The nanobody studied here covers a surface of helices and adjoining loops on a Fic family protein from Halobacteria. This surface mixes hydrophobic side chains with charged ones and with exposed backbone. All structures and effects on binding described below are computed, and none has been measured.

Target sequence: MIENIREYIEESNKIEGVHEEQAVENSLAAWQYLQGKERLTHEVIRQAHLRIMERRQPDIAGEYRDCRVYVGGHVPPEPEQVKQLMTELLGAANRPETPVDALRWHVRFEKIHPFADGNGRVGRMLYWWHCRQIGVTPILFRAMDREGYYGLFRGGDASAD

Starting nanobody: QVKLEESGGGLVQAGRSLRLSCAASEHNESVFMTGWFRQAPGKERESVAVITTIGGLKSYADSVKGRFTISRDNAKKTLYLQMNSLKPEDTAVYYCAAFYLDGEPPDSWGQGTQVTVSS

Residues are numbered sequentially along each chain, not by an antibody scheme. Each mutant is made from, and compared with, the best design so far, called the template.

## Mutant 1: F99D

F99D leaves the ranking about the same, and the template is kept. In the binder's CDR3, Phe99 rests against target Val100, whereas aspartate finds no lasting partner. The nanobody also adopts a different pose, so the tie says little about the value of the original contact.

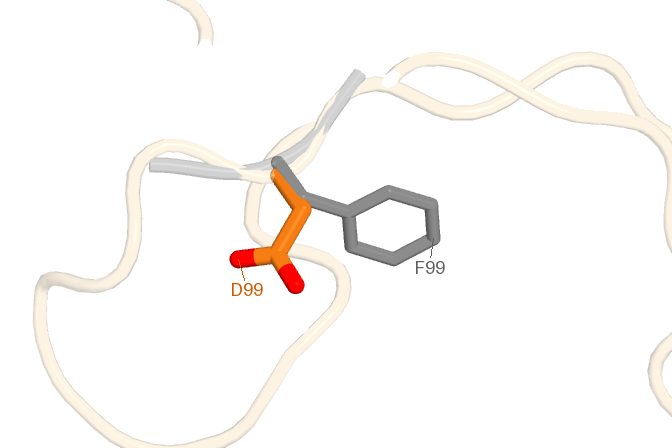
F99D, with the old binder laid onto the new pose, the old side chain gray and the new one orange; target residues, blue in other close-ups, are too distant to appear. These views use one predicted model apiece and draw its polar contacts as dashes; the description keeps to bonds found in a majority of the models.

## Mutant 2: V50A

V50A is predicted to diminish binding. Val50 in CDR2 sits against target Pro99, and alanine, two methyl groups smaller, loses that contact. It is probably too short to reach the proline ring.

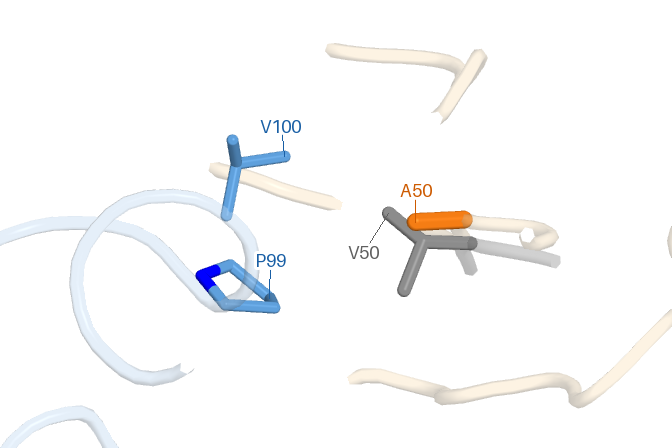
V50A beside target Pro99 and Val100.

## Mutant 3: F32L

The F32L mutant ranks worse. The ring of Phe32 in CDR1 lies against target Val100, Arg104 and Leu152, all of which leucine only grazes. The backbone of binder Leu101 also loses its hydrogen bond to target Arg104. Hydrophobicity alone seems insufficient at a site that accommodates a broad aromatic face.

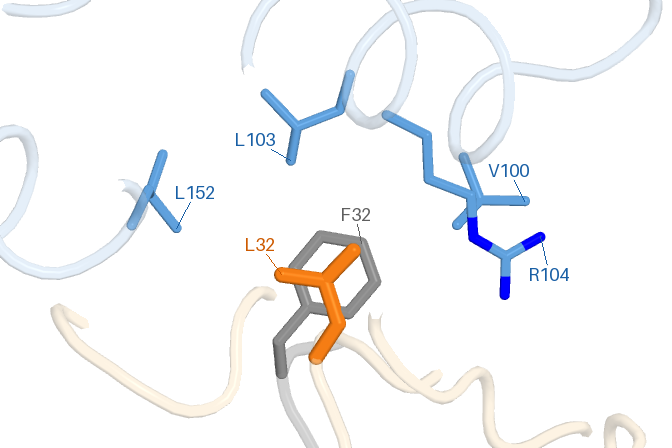
F32L with target Val100, Leu103, Arg104 and Leu152.

## Mutant 4: N28D

N28D comes out ahead in the prediction and enters the template. Neither asparagine nor aspartate at this CDR1 position makes a persistent contact with the target. Elsewhere, binder Lys65 gains a hydrogen bond to target Thr137, but the contacts do not reveal how the added negative charge helps.

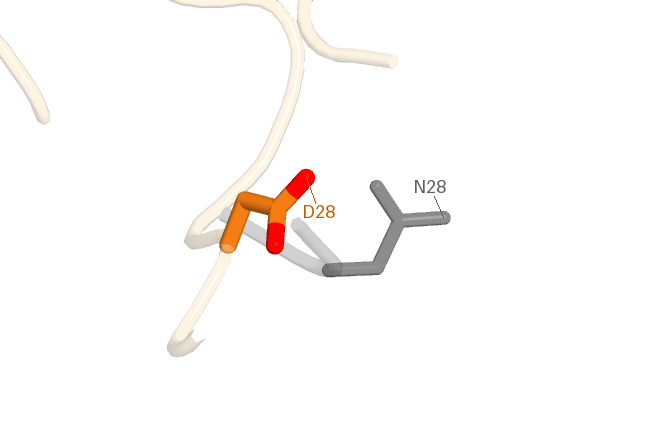
N28D, with no target residue near enough to draw.

## Mutant 5: L57I

With L57I, the design ranks worse. Leu57 in CDR2 touches target Ile139 and Phe141, while isoleucine meets target Phe141, Gly148 and Tyr149 in a shifted pose. Binder Phe32 trades target Leu152 for Leu103, and binder Thr52 picks up Leu152, but binder Ser47 and Val50 both leave target Pro99. Branching closer to the backbone may fit this template poorly, drawing the nanobody off the proline.

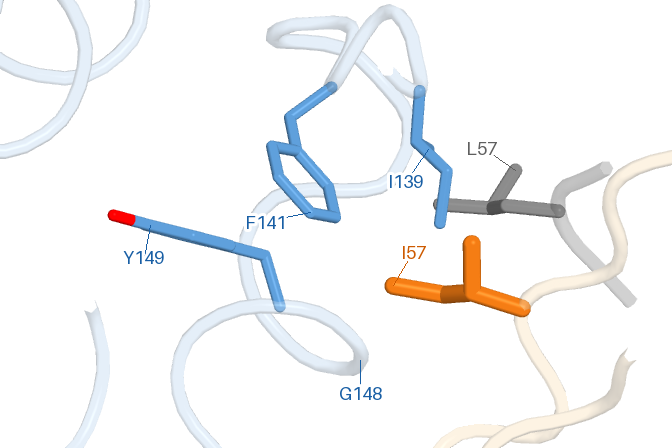
L57I among target Ile139, Phe141, Gly148 and Tyr149.

## Mutant 6: L57N and S59M

Together, L57N and S59M are predicted to diminish binding sharply. Binder Asn57 still touches target Ile139 and Phe141, but sets a polar amide against these nonpolar groups. Binder Ser59 hydrogen-bonds to the backbone of target Thr137; methionine gives up that bond and leans on target Pro99 and Ile139, while binder Val50 loses Pro99. Either mutation could be responsible.

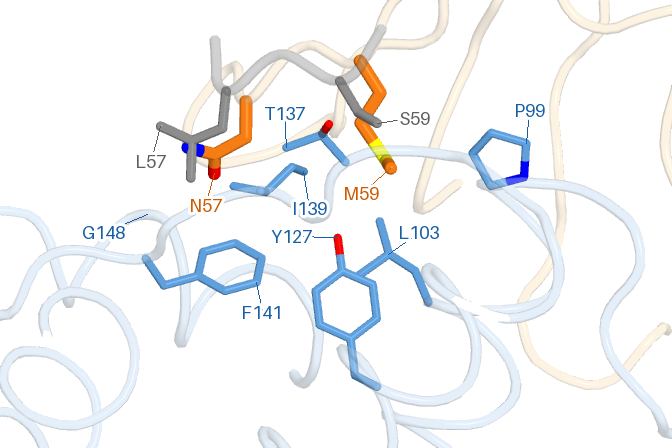
S59M and L57N, with target residues including Pro99, Thr137, Ile139 and Phe141.

## Mutant 7: S59G and F99M

The pair S59G and F99M comes out far behind in the prediction. Binder Met99 preserves the contact with target Val100. Binder Gly59, however, has no hydroxyl to offer the backbone of target Thr137 and only brushes Ile139. Although binder Phe32 and Thr52 gain contacts, Val50 loses target Pro99 and Asp62 loses its backbone hydrogen bond to target Gly135. Removing the serine is the likelier cause, but it is not tested alone.

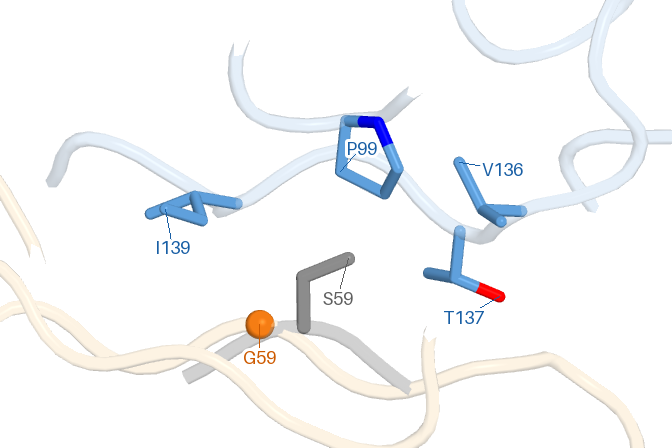
S59G near target Pro99, Val136, Thr137 and Ile139.

## Mutant 8: T34L and K58P

Combining T34L with K58P is predicted to boost binding greatly, and both mutations join the template. Binder position 34 has no stable target contact before or after. In CDR2, Lys58 grazes target Ile139, and proline only skims Pro138 and Ile139.

The surrounding contacts change more. Binder Phe32 gains target Leu103, and the backbone of binder Tyr60 gains a hydrogen bond to target Thr137. Binder Asp62 and Lys65 give up hydrogen bonds to that threonine, and Asp62 loses another to the backbone of target Met1. Proline may stiffen CDR2 and leucine may improve the nanobody's internal packing, though this mutant cannot separate the two.

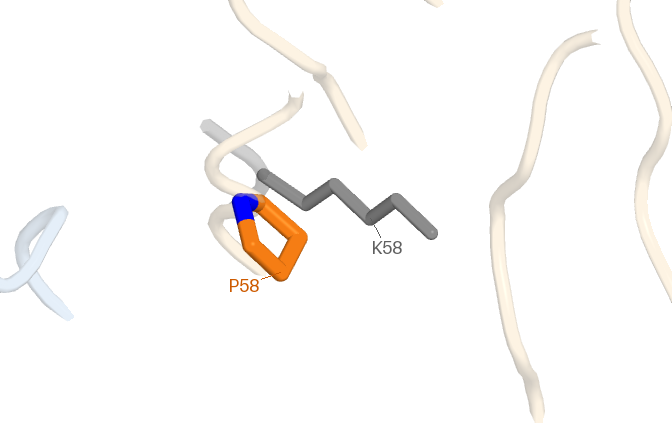
K58P, with no target residue within drawing distance.

## Mutant 9: L57I and G103P

The mutant carrying L57I and G103P ranks far worse. Binder Ile57 retains target Ile139 and Phe141, and CDR3 position 103 has no steady partner as glycine or proline. Yet the pose shifts: binder Phe32 exchanges target Leu152 for Arg104, while binder Phe37 and Val50 lose target Thr98 and Pro99, respectively. The departure from Pro99 echoes L57I alone, although proline could also distort CDR3.

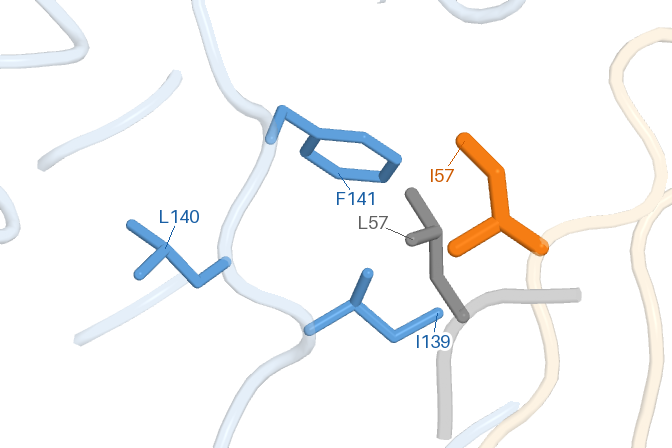
L57I alongside target Ile139, Leu140 and Phe141.

## Mutant 10: P58M

P58M falls far behind in the prediction. Methionine, like proline, makes only glancing contact with target Ile139. Binder Asp62 and Lys65 recover their hydrogen bonds to target Thr137, while binder Tyr60 loses the one it had gained, and a salt bridge between binder Asp102 and target Arg154 disappears. This single mutation indicates that Pro58 matters, probably by restricting the backbone, since it touches so little.

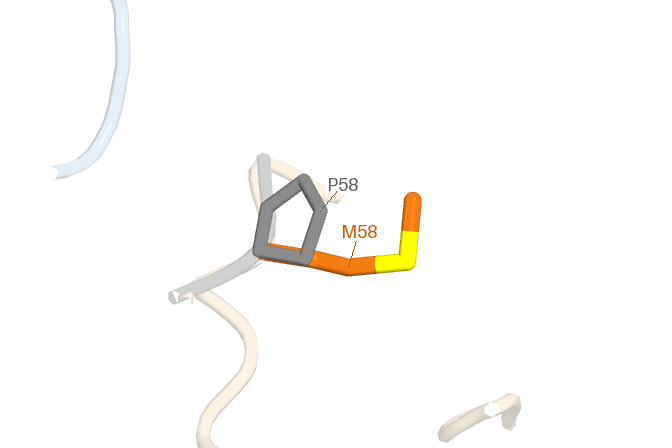
P58M, with no target residue close enough to show.

## Mutant 11: L34T and P105E

A large drop in predicted binding follows L34T and P105E. Neither binder position holds a target contact in either form, yet the nanobody takes a different pose. Direct contacts do not explain this. Leu34, Pro105 or both may help to shape the binding loops.

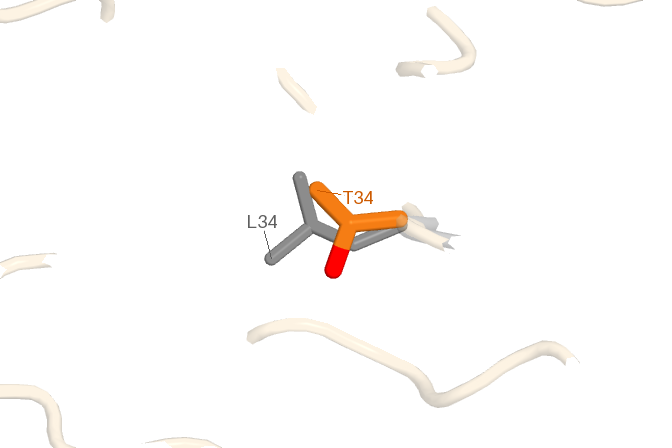
L34T, with the old binder laid onto the new pose and no target residue near enough to draw.

## Mutant 12: V50L and L101N

V50L paired with L101N ranks much worse. Binder Leu50 fails to keep valine's contact with target Pro99. In CDR3, Leu101 lies against target Val107, whereas asparagine hydrogen-bonds to target Lys111 in a different pose. The new polar bond apparently does not repay two lost hydrophobic contacts, but the cost cannot be assigned to one mutation.

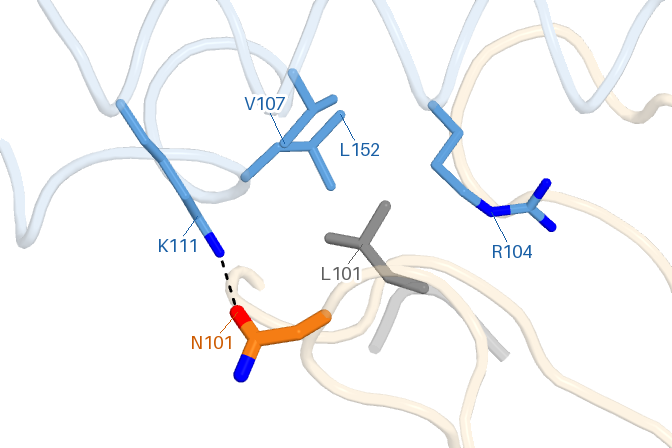
L101N with target Arg104, Val107, Lys111 and Leu152.

## Mutant 13: I54F and P106E

I54F and P106E together are predicted to boost binding, and both are carried forward. Ile54 in CDR2 reaches only target Gly148, while phenylalanine spreads across target Phe141, Gly148, Tyr149 and Leu152. A glycine in a helix leaves room for a large side chain, and here its neighbors offer aromatic and aliphatic surfaces.

Nearby contacts are redistributed. Binder Met33 gains target Ile139, binder Thr52 takes over target Ile139 and Phe141 from Leu57, and binder Phe32 releases target Leu152. Binder position 106 has no lasting contact either way, making the new ring the more plausible contributor.

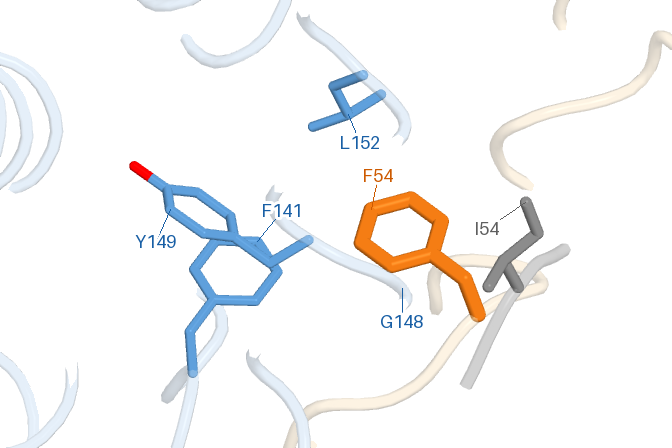
I54F against target Phe141, Gly148, Tyr149 and Leu152.

## Mutant 14: F54I and E104D

With F54I and E104D, the design comes out behind in the prediction. Binder Ile54 again touches only target Gly148, and the neighboring contacts revert. Binder position 104 stays acidic and without a steady partner. Because Glu106 remains in the binder, the result strengthens the case for Phe54, although an effect of E104D cannot be excluded.

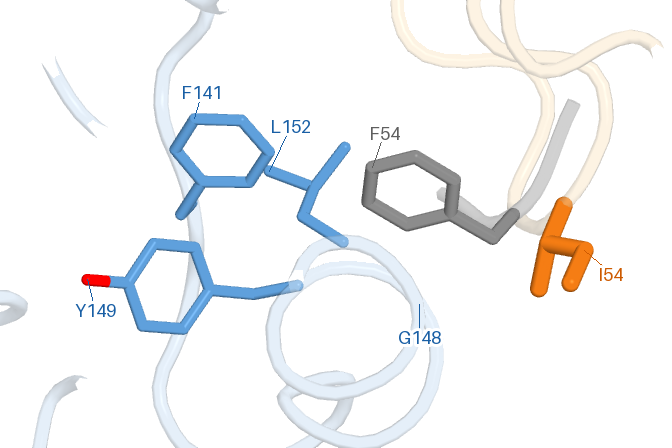
F54I with target Phe141, Gly148, Tyr149 and Leu152.

## Mutant 15: V50I and L101M

V50I and L101M leave predicted binding essentially unchanged, so the template stands. Binder Ile50, β-branched like valine, keeps target Pro99. Binder Met101 retains both the contact with target Val107 and the backbone hydrogen bond to target Arg104, and also lies along that arginine. Binder Phe37 loses target Thr98, but overall these similar nonpolar side chains appear tolerated.

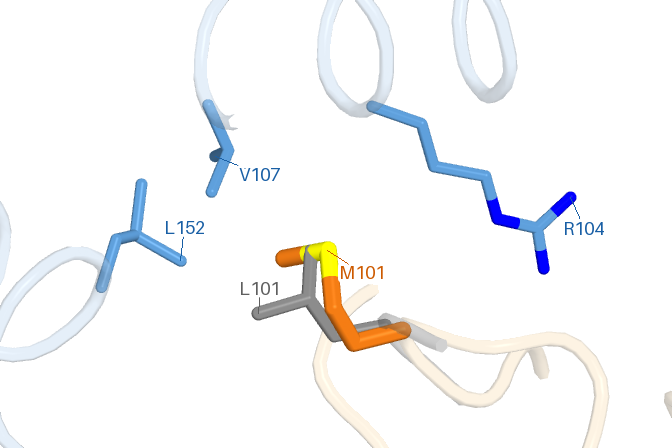
L101M beside target Arg104, Val107 and Leu152.

## Mutant 16: L57I

On this template, L57I ranks about level and is not adopted. Leucine and isoleucine both form a backbone hydrogen bond with target Leu140 and rest against Leu140 and Arg142, and binder Phe32 regains target Leu152. Position 57 no longer lies on target Ile139 and Phe141, which may explain why a previously costly mutation is now neutral.

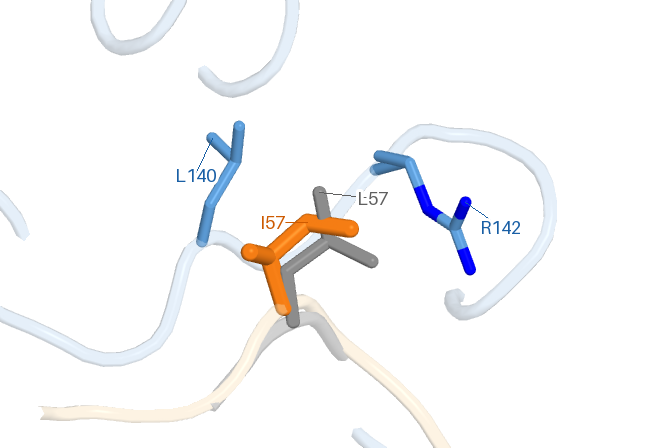
L57I next to target Leu140 and Arg142.

## The resulting design and the target's preferences

The best design is mutant 13, which carries N28D, T34L, I54F, K58P and P106E. It ranks far better than the starting nanobody, and its interface is predicted with confidence.

Final sequence: QVKLEESGGGLVQAGRSLRLSCAASEHDESVFMLGWFRQAPGKERESVAVITTFGGLPSYADSVKGRFTISRDNAKKTLYLQMNSLKPEDTAVYYCAAFYLDGEPEDSWGQGTQVTVSS

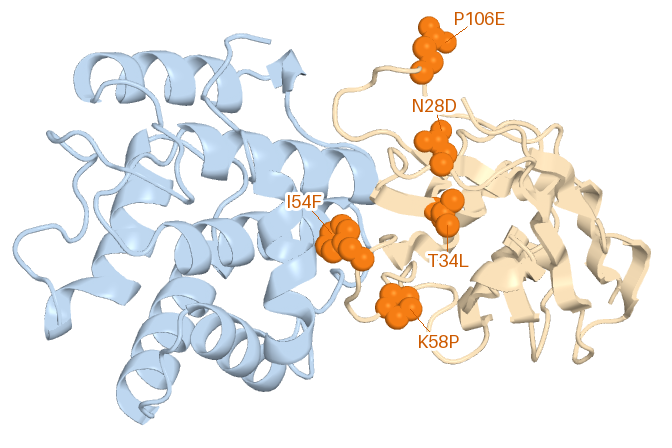
The whole final complex, with the target pale blue, the binder pale orange and the side chains that differ from the start as orange spheres.

The predictions favor a hydrophobic center built around two aromatic binder residues. Phe32, assisted by Met33, covers target Val100 and Leu103, while Phe54 fills the patch around target Gly148. Binder position 50 suits valine or isoleucine against target Pro99, and position 101 suits leucine or methionine against target Val107.

Around this center, the favored models use polar contacts. Binder Ser59, Tyr60 and Asp62 hydrogen-bond to the target loop at Thr137 and Gly135, and the backbones of binder Gly56 and Leu57 engage target Asp145 and Leu140. Binder Asp62 and Asp107 form salt bridges with target Arg132 and Arg104, respectively. The predictions also favor keeping binder Pro58, Asp28 and, less certainly, Leu34, despite their scant contact with the target.

They disfavor smaller side chains at binder positions 32, 50 and probably 54, and isoleucine at 57 while that position faces target Ile139 and Phe141. On the evidence of paired mutations only, they also caution against replacing binder Ser59, putting asparagine at 57 or 101, and adding proline at 103 or removing it from 105.